# Editing a minibinder against a Chloroflexota nucleotidyltransferase domain

The starting design is a helical minibinder of 74 residues. It lays its N-terminal loop along a strand of the target, a polymerase beta nucleotidyltransferase domain-containing protein from Chloroflexota, while its first and third helices rest against a target helix.

Target sequence: MKTALHLTPAELEVYRRAALVPVKRARSEIRARRLRAWRAARKAAKILKTEFGAKRVAVFGSLIHPALFHEKSDIDLAVWGLDGRTYFKAVSVLLDIDPVISVDLVAMEDARPALRKRIADCGM

Starting binder: MEFFDFNNEKILDQWDAVESAPEEKKEEAGIALIKIILKEFGGDKAFYELVVDIYNAIADTDADKEKLYKLVKQ

Folding the sequences together gives this model.
Amino acid sequence: MKTALHLTPAELEVYRRAALVPVKRARSEIRARRLRAWRAARKAAKILKTEFGAKRVAVFGSLIHPALFHEKSDIDLAVWGLDGRTYFKAVSVLLDIDPVISVDLVAMEDARPALRKRIADCGM
Amino acid sequence: MEFFDFNNEKILDQWDAVESAPEEKKEEAGIALIKIILKEFGGDKAFYELVVDIYNAIADTDADKEKLYKLVKQ
């Protein structure tokens, strides 16, 4: 059986180049997730405005802070102009927005004062 | 820190154009998207860097921020 001790210089170079592939793949996967998340956010915003009558929809959180966005990040959406019943229905519809990425929908009129202040202060 | 607001239909329409553009035209479409977003939200350098990150994510590219800034200013 071959071991590292039996490798030629050419074979060692193959291993060296292969070690770079996981790093490039991980960066590509995070980038793909970021794109997927933006597309899902846009789709959710259209649904909220056209089907649920939302007055305003905005992204906050890690999606607008790329350094904080990672392979398990989800979408944070703020929405204005939904009442509680309409909000509940909107959440249910958005569960199916994307098979991989979840939307955390915040109805800003119903958000606790501390949450509203944290969102505004962090620009998150 | 800011919201990225979906109340401008020009942003959404140009987003669709970037996604549907053939590969050789994605950069042109993306530059148009960036210009629309900067008009909506202003153009300070920190906000511009966020917009470029959005563009890179949408177009699946790794554009140099300074080079892209020059193209946007043309």
């Amino acid at each position: 059986m071959k071991t590292a001790l039996h490798l030629t210089p050419a074979e060692l170079e193959v291993y060296r180049r292969a070690a770079l592939v996981p790093v490039k793949r991980a960066r590509s996967e995070i980038r793909a997730r970021r794109l997927r998340a933006w597309r899902a956010a846009r789709k959710a915003a259209k649904i909220l405005k056209t089907e649920f009558g939302a007055k305003r929809v905005a992204v906050f959180g890690s999606l607008i802070h790329p350094a904080l966005f990672h392979e398990k990040s989800d979408i944070d959406l703020a929405v204005w102009g939904l009442d509680g019943r309409t909000y509940f229905k909107a959440v249910s519809v958005l569960l199916d927005i994307d098979p991989v990425i979840s939307v955390d929908l915040v109805a800003m009129e119903d958000a606790r004062p501390a949450l509203r202040k944290r969102i505004a202060d962090c620009g998150m | 820190m800011e919201f990225f607001d979906f109340n401008n239909e020009k942003i959404l329409d140009q987003w669709d154009a970037v996604e549907s553009a053939p590969e050789e035209k994605k950069e042109e479409a993306g530059i148009a998207l960036i210009k629309i977003i900067l008009k909506e939200f202003g153009g300070d350098k920190a906000f511009y860097e966020l917009v470029v990150d959005i563009y890179n994510a949408i177009a699946d590219t790794d554009a140099d921020k300074e080079k892209l800034y020059k193209l946007v200013k043309q």

In the binder's loop, Phe4 and Phe6 form backbone hydrogen bonds with the target's Val59 and Val57, and Phe3 covers a hydrophobic patch. The binder's Phe4, Phe6, Trp15 and Ile54 gather around target Trp38, while acidic side chains pair with nearby arginines and lysine.

All structures and outcomes here come from computation, not experiment. Each round edits the template, meaning the best design so far.

## 1. What does N7W do in the N-terminal loop?

N7W is predicted to bind worse. Asn7 hydrogen-bonds to the backbone of target Lys55 and Val57. Tryptophan gives up those bonds and settles against Trp38, Ala45 and their neighbors, the target surface that Phe6 occupies in the template. The pose shifts and Phe3 and Phe4 lose contacts, suggesting that the new ring pulls the loop out of register.

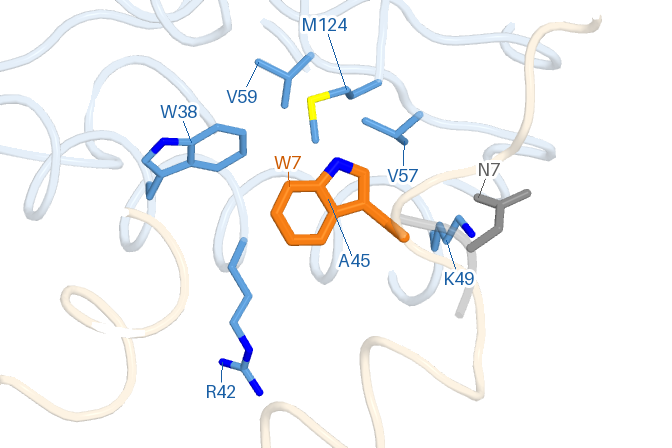
N7W with target Trp38, Arg42, Ala45, Lys49, Val57, Val59 and Met124; close-ups show the old side chain in gray, the new in orange and target residues in blue. The close-ups each come from a single predicted structure, whose polar contacts are dashed; the description keeps to bonds found in a majority of the models.

## 2. How do F3L and F6V fare together?

The pair scores below the template. Phe3 normally lies against target Ala58, Phe60, Ala78, Trp80 and Ile119, and Phe6 sits between the target's helix and strand. The smaller side chains may fill these sites less well, but the variant cannot be placed reliably, and neither edit can be blamed alone.

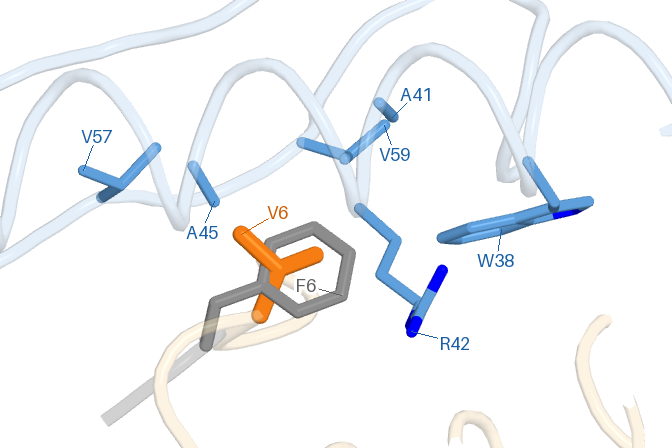
F6V with target Trp38, Ala41, Arg42, Ala45, Val57 and Val59.

## 3. What about isoleucine at position 4?

F4I is computed to be unfavorable. Phe4 leans on target Trp38 while its backbone bonds to Val59. Isoleucine, branched close to the backbone, may fit there less well, though the model offers no dependable pose to check.

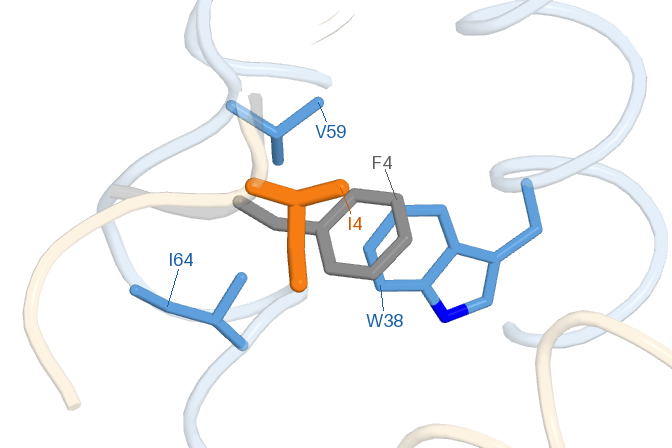
F4I with target Trp38, Val59 and Ile64.

## 4. How does position 6 respond to a charge?

F6D is far less likely to bind, by the model. Its placement is uncertain, but Phe6 sits among target Trp38, Ala41, Ala45 and Val59, and burying a carboxylate in such nonpolar surroundings is probably costly.

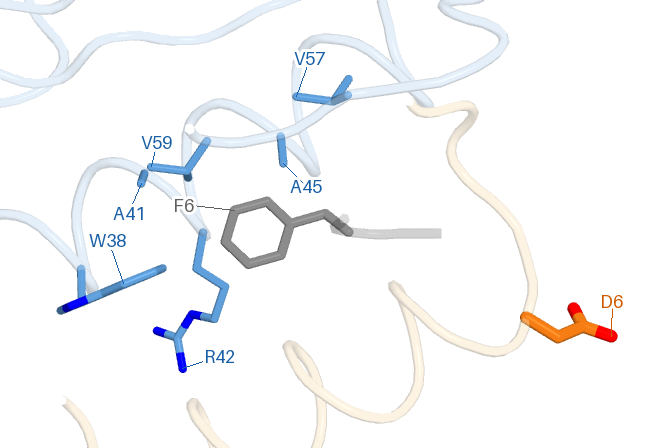
F6D, laid onto the earlier design's pose, with target Trp38, Ala41, Arg42, Ala45, Val57 and Val59.

## 5. What does I58M do in the third helix?

I58M is predicted to be neutral and is not kept. Ile58 only grazes target Leu35 and Arg39, and methionine just brushes Arg39. Contacts from binder Leu12 to target Arg42 and from binder Glu19 to Arg39 disappear at no evident net cost.

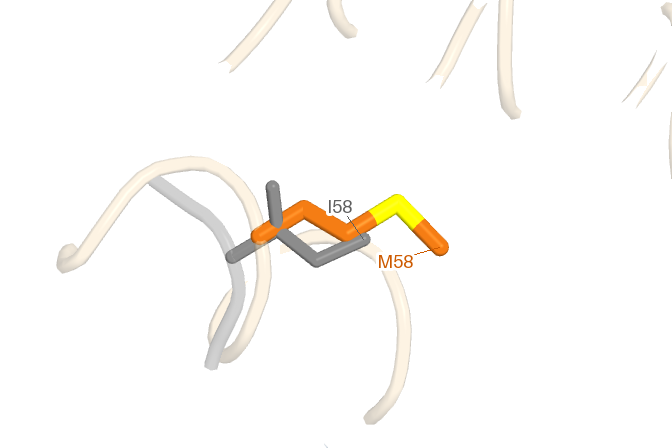
I58M, with the old binder laid onto the new pose and no target residue close enough to draw.

## 6. Does methionine suit position 4?

F4M is predicted to be deleterious. No trustworthy pose emerges, so the reason is a guess: a flexible chain may not replace the flat ring of Phe4 against target Trp38.

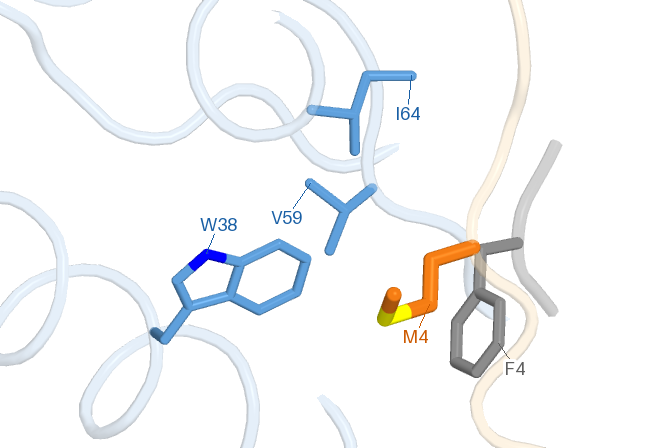
F4M with target Trp38, Val59 and Ile64.

## 7. What happens with L12N and I54L?

Together they are predicted to bind far better, and both enter the template. In the first helix, Leu12's packing against target Arg42 gives way to a backbone hydrogen bond between Asn12 and that residue. In the third, Leu54 keeps isoleucine's contact with target Trp38.

Elsewhere, binder Asp53 now meets target Arg34, and binder Asp60 forms a salt bridge with Arg31. The helices may be seating better along this basic surface, but the credit cannot be divided between the edits.

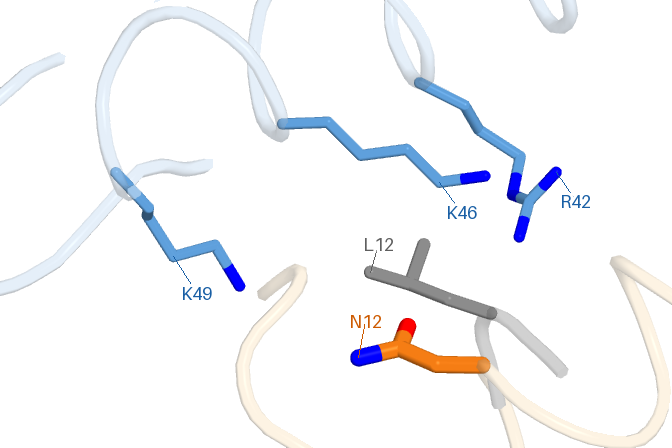
L12N with target Arg42, Lys46 and Lys49.

## 8. What comes of pairing I58M with D60H?

This variant scores below the new template. Met58 makes no lasting target contact, and His60, in the loop after the third helix, trades the salt bridge to target Arg31 for packing against Arg39. The lost charge pair is a plausible cause, though the edits come together and other contacts change too, with binder Trp15 leaving target Trp38.

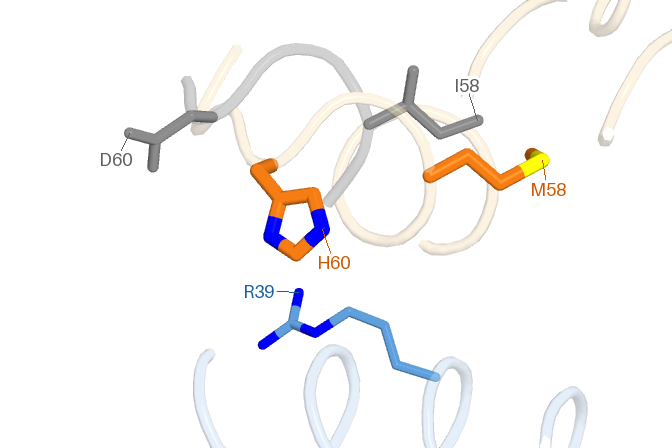
D60H and I58M with target Arg39, the old binder laid onto the new pose.

## 9. How does aspartate fare at position 57?

A57D is computed to be unfavorable. Asp57 keeps alanine's contact with target Leu35 and adds a salt bridge to Arg39. However, binder Asp60 loses its bridge to Arg31, and binder Leu50 moves from target Ile64 to Trp38. The new charge pair seems to come at the expense of existing interactions.

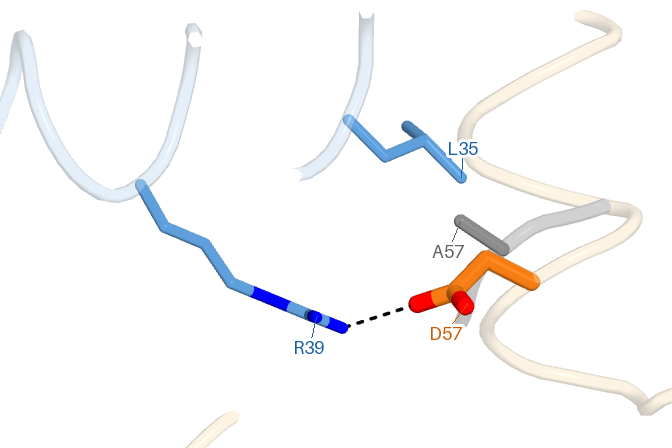
A57D with target Leu35 and Arg39, the old binder laid onto the new pose.

## 10. Does leucine suit position 6?

F6L scores far above the template and is carried forward. Leu6 retains the packing on target Ala45, Val57 and Val59 and the backbone hydrogen bonds to Lys49 and Val57, while shedding the ring's contacts with Trp38, Ala41 and Arg42. Binder Asn7 also gains a hydrogen bond to Val57's backbone. A more compact but still hydrophobic side chain may let the loop lie more comfortably along the strand.

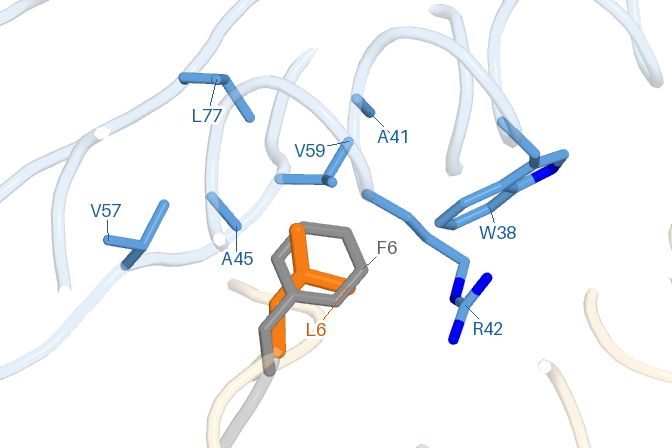
F6L with target Trp38, Ala41, Arg42, Ala45, Val57, Val59 and Leu77.

## 11. What do F4Y and F41M do together?

The pair is predicted to bind far worse. Tyr4 keeps phenylalanine's contacts with target Trp38 and Val59, and position 41, in the binder's second helix, has no stable target contact before or after. Binder Glu19 loses its salt bridge to target Arg42, which seems too little to explain the drop.

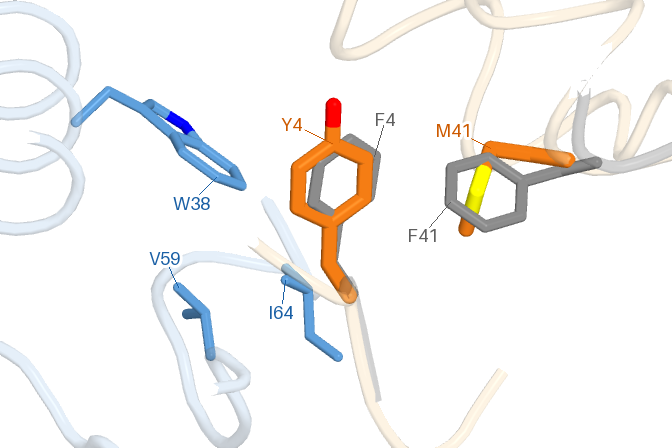
F4Y and F41M with target Trp38, Val59 and Ile64.

## 12. And F41M with T61V?

This combination scores about level with the template, which stays. Met41 still does not engage the target. Thr61 skims target Arg31, whereas Val61 makes a backbone hydrogen bond to it. Binder Glu19 again loses its bridge, so neither that loss nor F41M looks sufficient to explain the previous round.

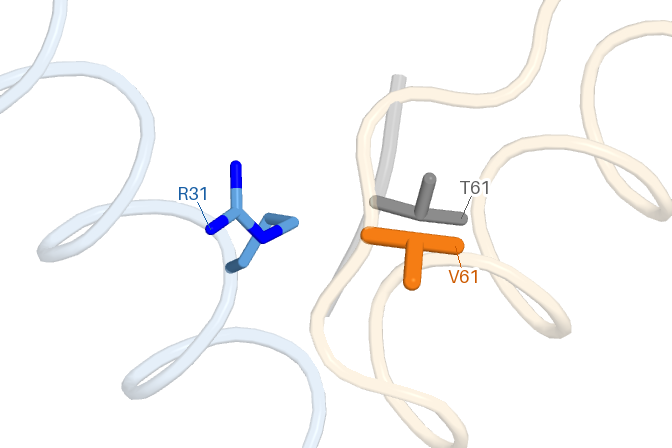
T61V with target Arg31.

## 13. What does F4Y do alone?

By itself, F4Y is predicted to be strongly deleterious, enough to account for round 11. The packing on target Trp38 and the backbone bond to Val59 both remain, so the contacts do not show why. Perhaps the added hydroxyl is partly buried without a hydrogen-bond partner.

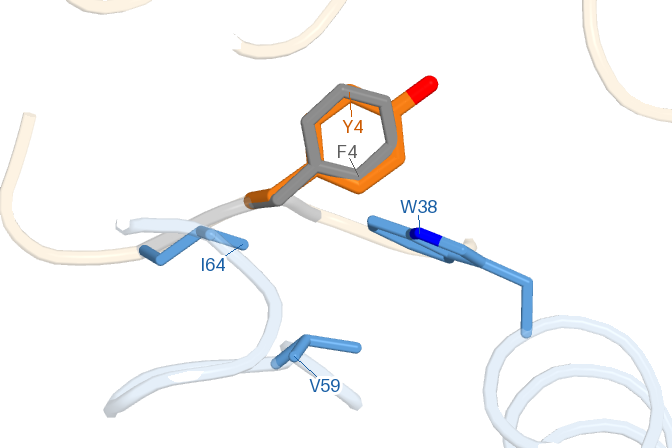
F4Y with target Trp38, Val59 and Ile64.

## 14. What if T61V accompanies F4Y?

The design is again far less likely to bind, by the model. Tyr4 adds a contact with target Ile64, Val61 only brushes Arg31 as threonine does, and binder Glu19 loses its bridge. Given round 13, tyrosine is the likely cause, and T61V does not offset it.

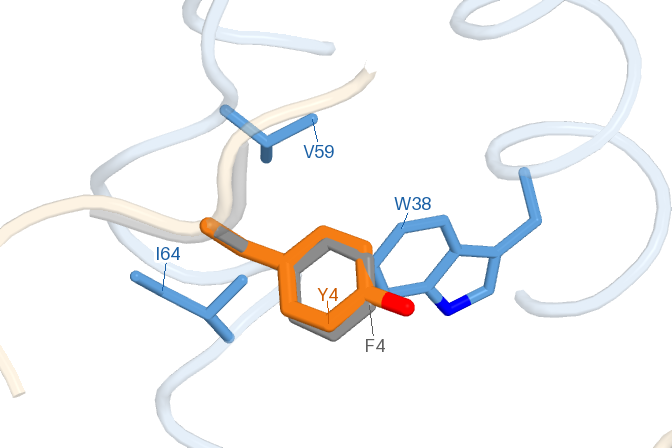
F4Y beside target Trp38, Val59 and Ile64.

## 15. How does isoleucine fare at position 7?

N7I scores below the template. Ile7 rests against target Lys49, Arg56 and Val57, but its side chain cannot make asparagine's hydrogen bonds to the Lys55 and Val57 backbone. Binder Leu6 also loses its bond to Lys49, and Glu19 its bridge. As with tryptophan, nonpolar contact appears a poor substitute for the amide.

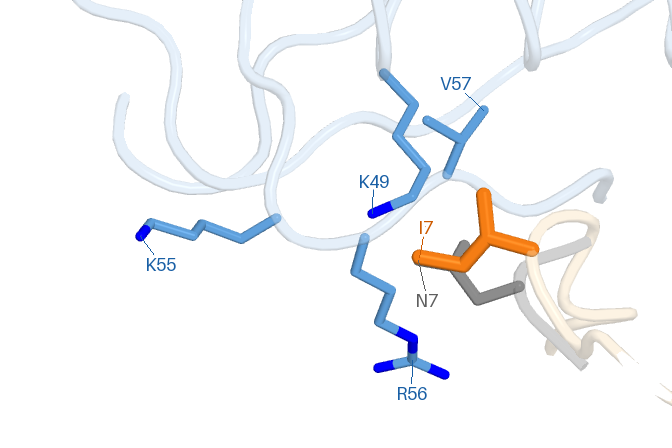
N7I with target Lys49, Lys55, Arg56 and Val57.

## 16. What happens when Phe3 becomes alanine?

F3A is predicted to be neutral, so the template stands. Of the ring's hydrophobic partners, Ala3 keeps only target Ile119, but it adds a backbone hydrogen bond with Gly123. Binder Glu2 also gains a salt bridge to target Arg118 and a contact with Cys122, which may make up for the missing ring.

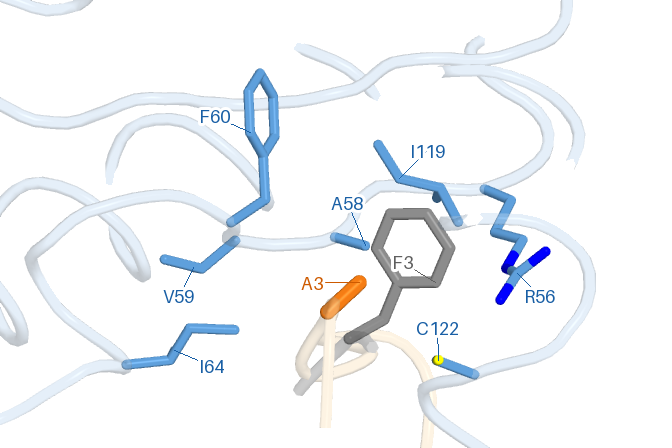
F3A with target Arg56, Ala58, Val59, Phe60, Ile64, Ile119 and Cys122.

## What this target wants from a binder

The best design carries F6L, L12N and I54L. It is predicted to bind far better than the start, with a confidently modelled interface.

Final binder: MEFFDLNNEKINDQWDAVESAPEEKKEEAGIALIKIILKEFGGDKAFYELVVDLYNAIADTDADKEKLYKLVKQ

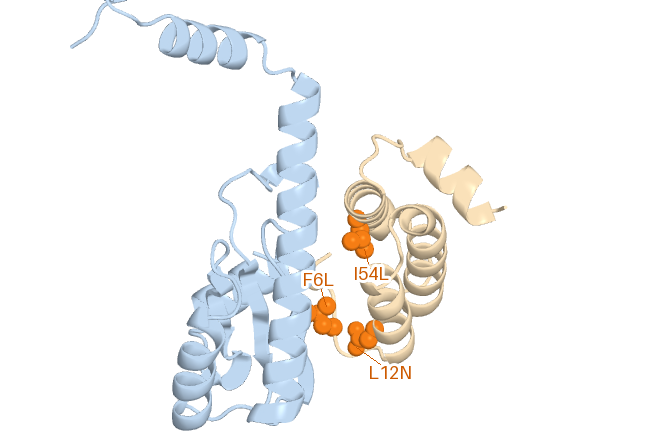
The final complex, with the target in pale blue, the binder in pale orange and the side chains changed from the start as orange spheres.

The predictions favor a binder loop that pairs its backbone with the target strand at Val57 and Val59. Position 4 prefers phenylalanine against target Trp38, over isoleucine, methionine and especially tyrosine. Position 6 prefers hydrophobic leucine to phenylalanine and strongly disfavors aspartate. Position 7 prefers hydrogen-bonding asparagine to tryptophan or isoleucine. Phe3, despite its broad contacts, can give way to alanine.

Beyond that loop, the model favors Asn12 and Leu54 as a pair, in a design where Trp15 also touches target Trp38 and Asp16, Asp53, Asp60 and Asp62 meet the target's basic helix. Binder positions 41, 58 and 61 appear tolerant of the edits tried. The predictions argue against disturbing the bridge from Asp60 to target Arg31, since both variants that lose it score lower, even the one that gains another salt bridge.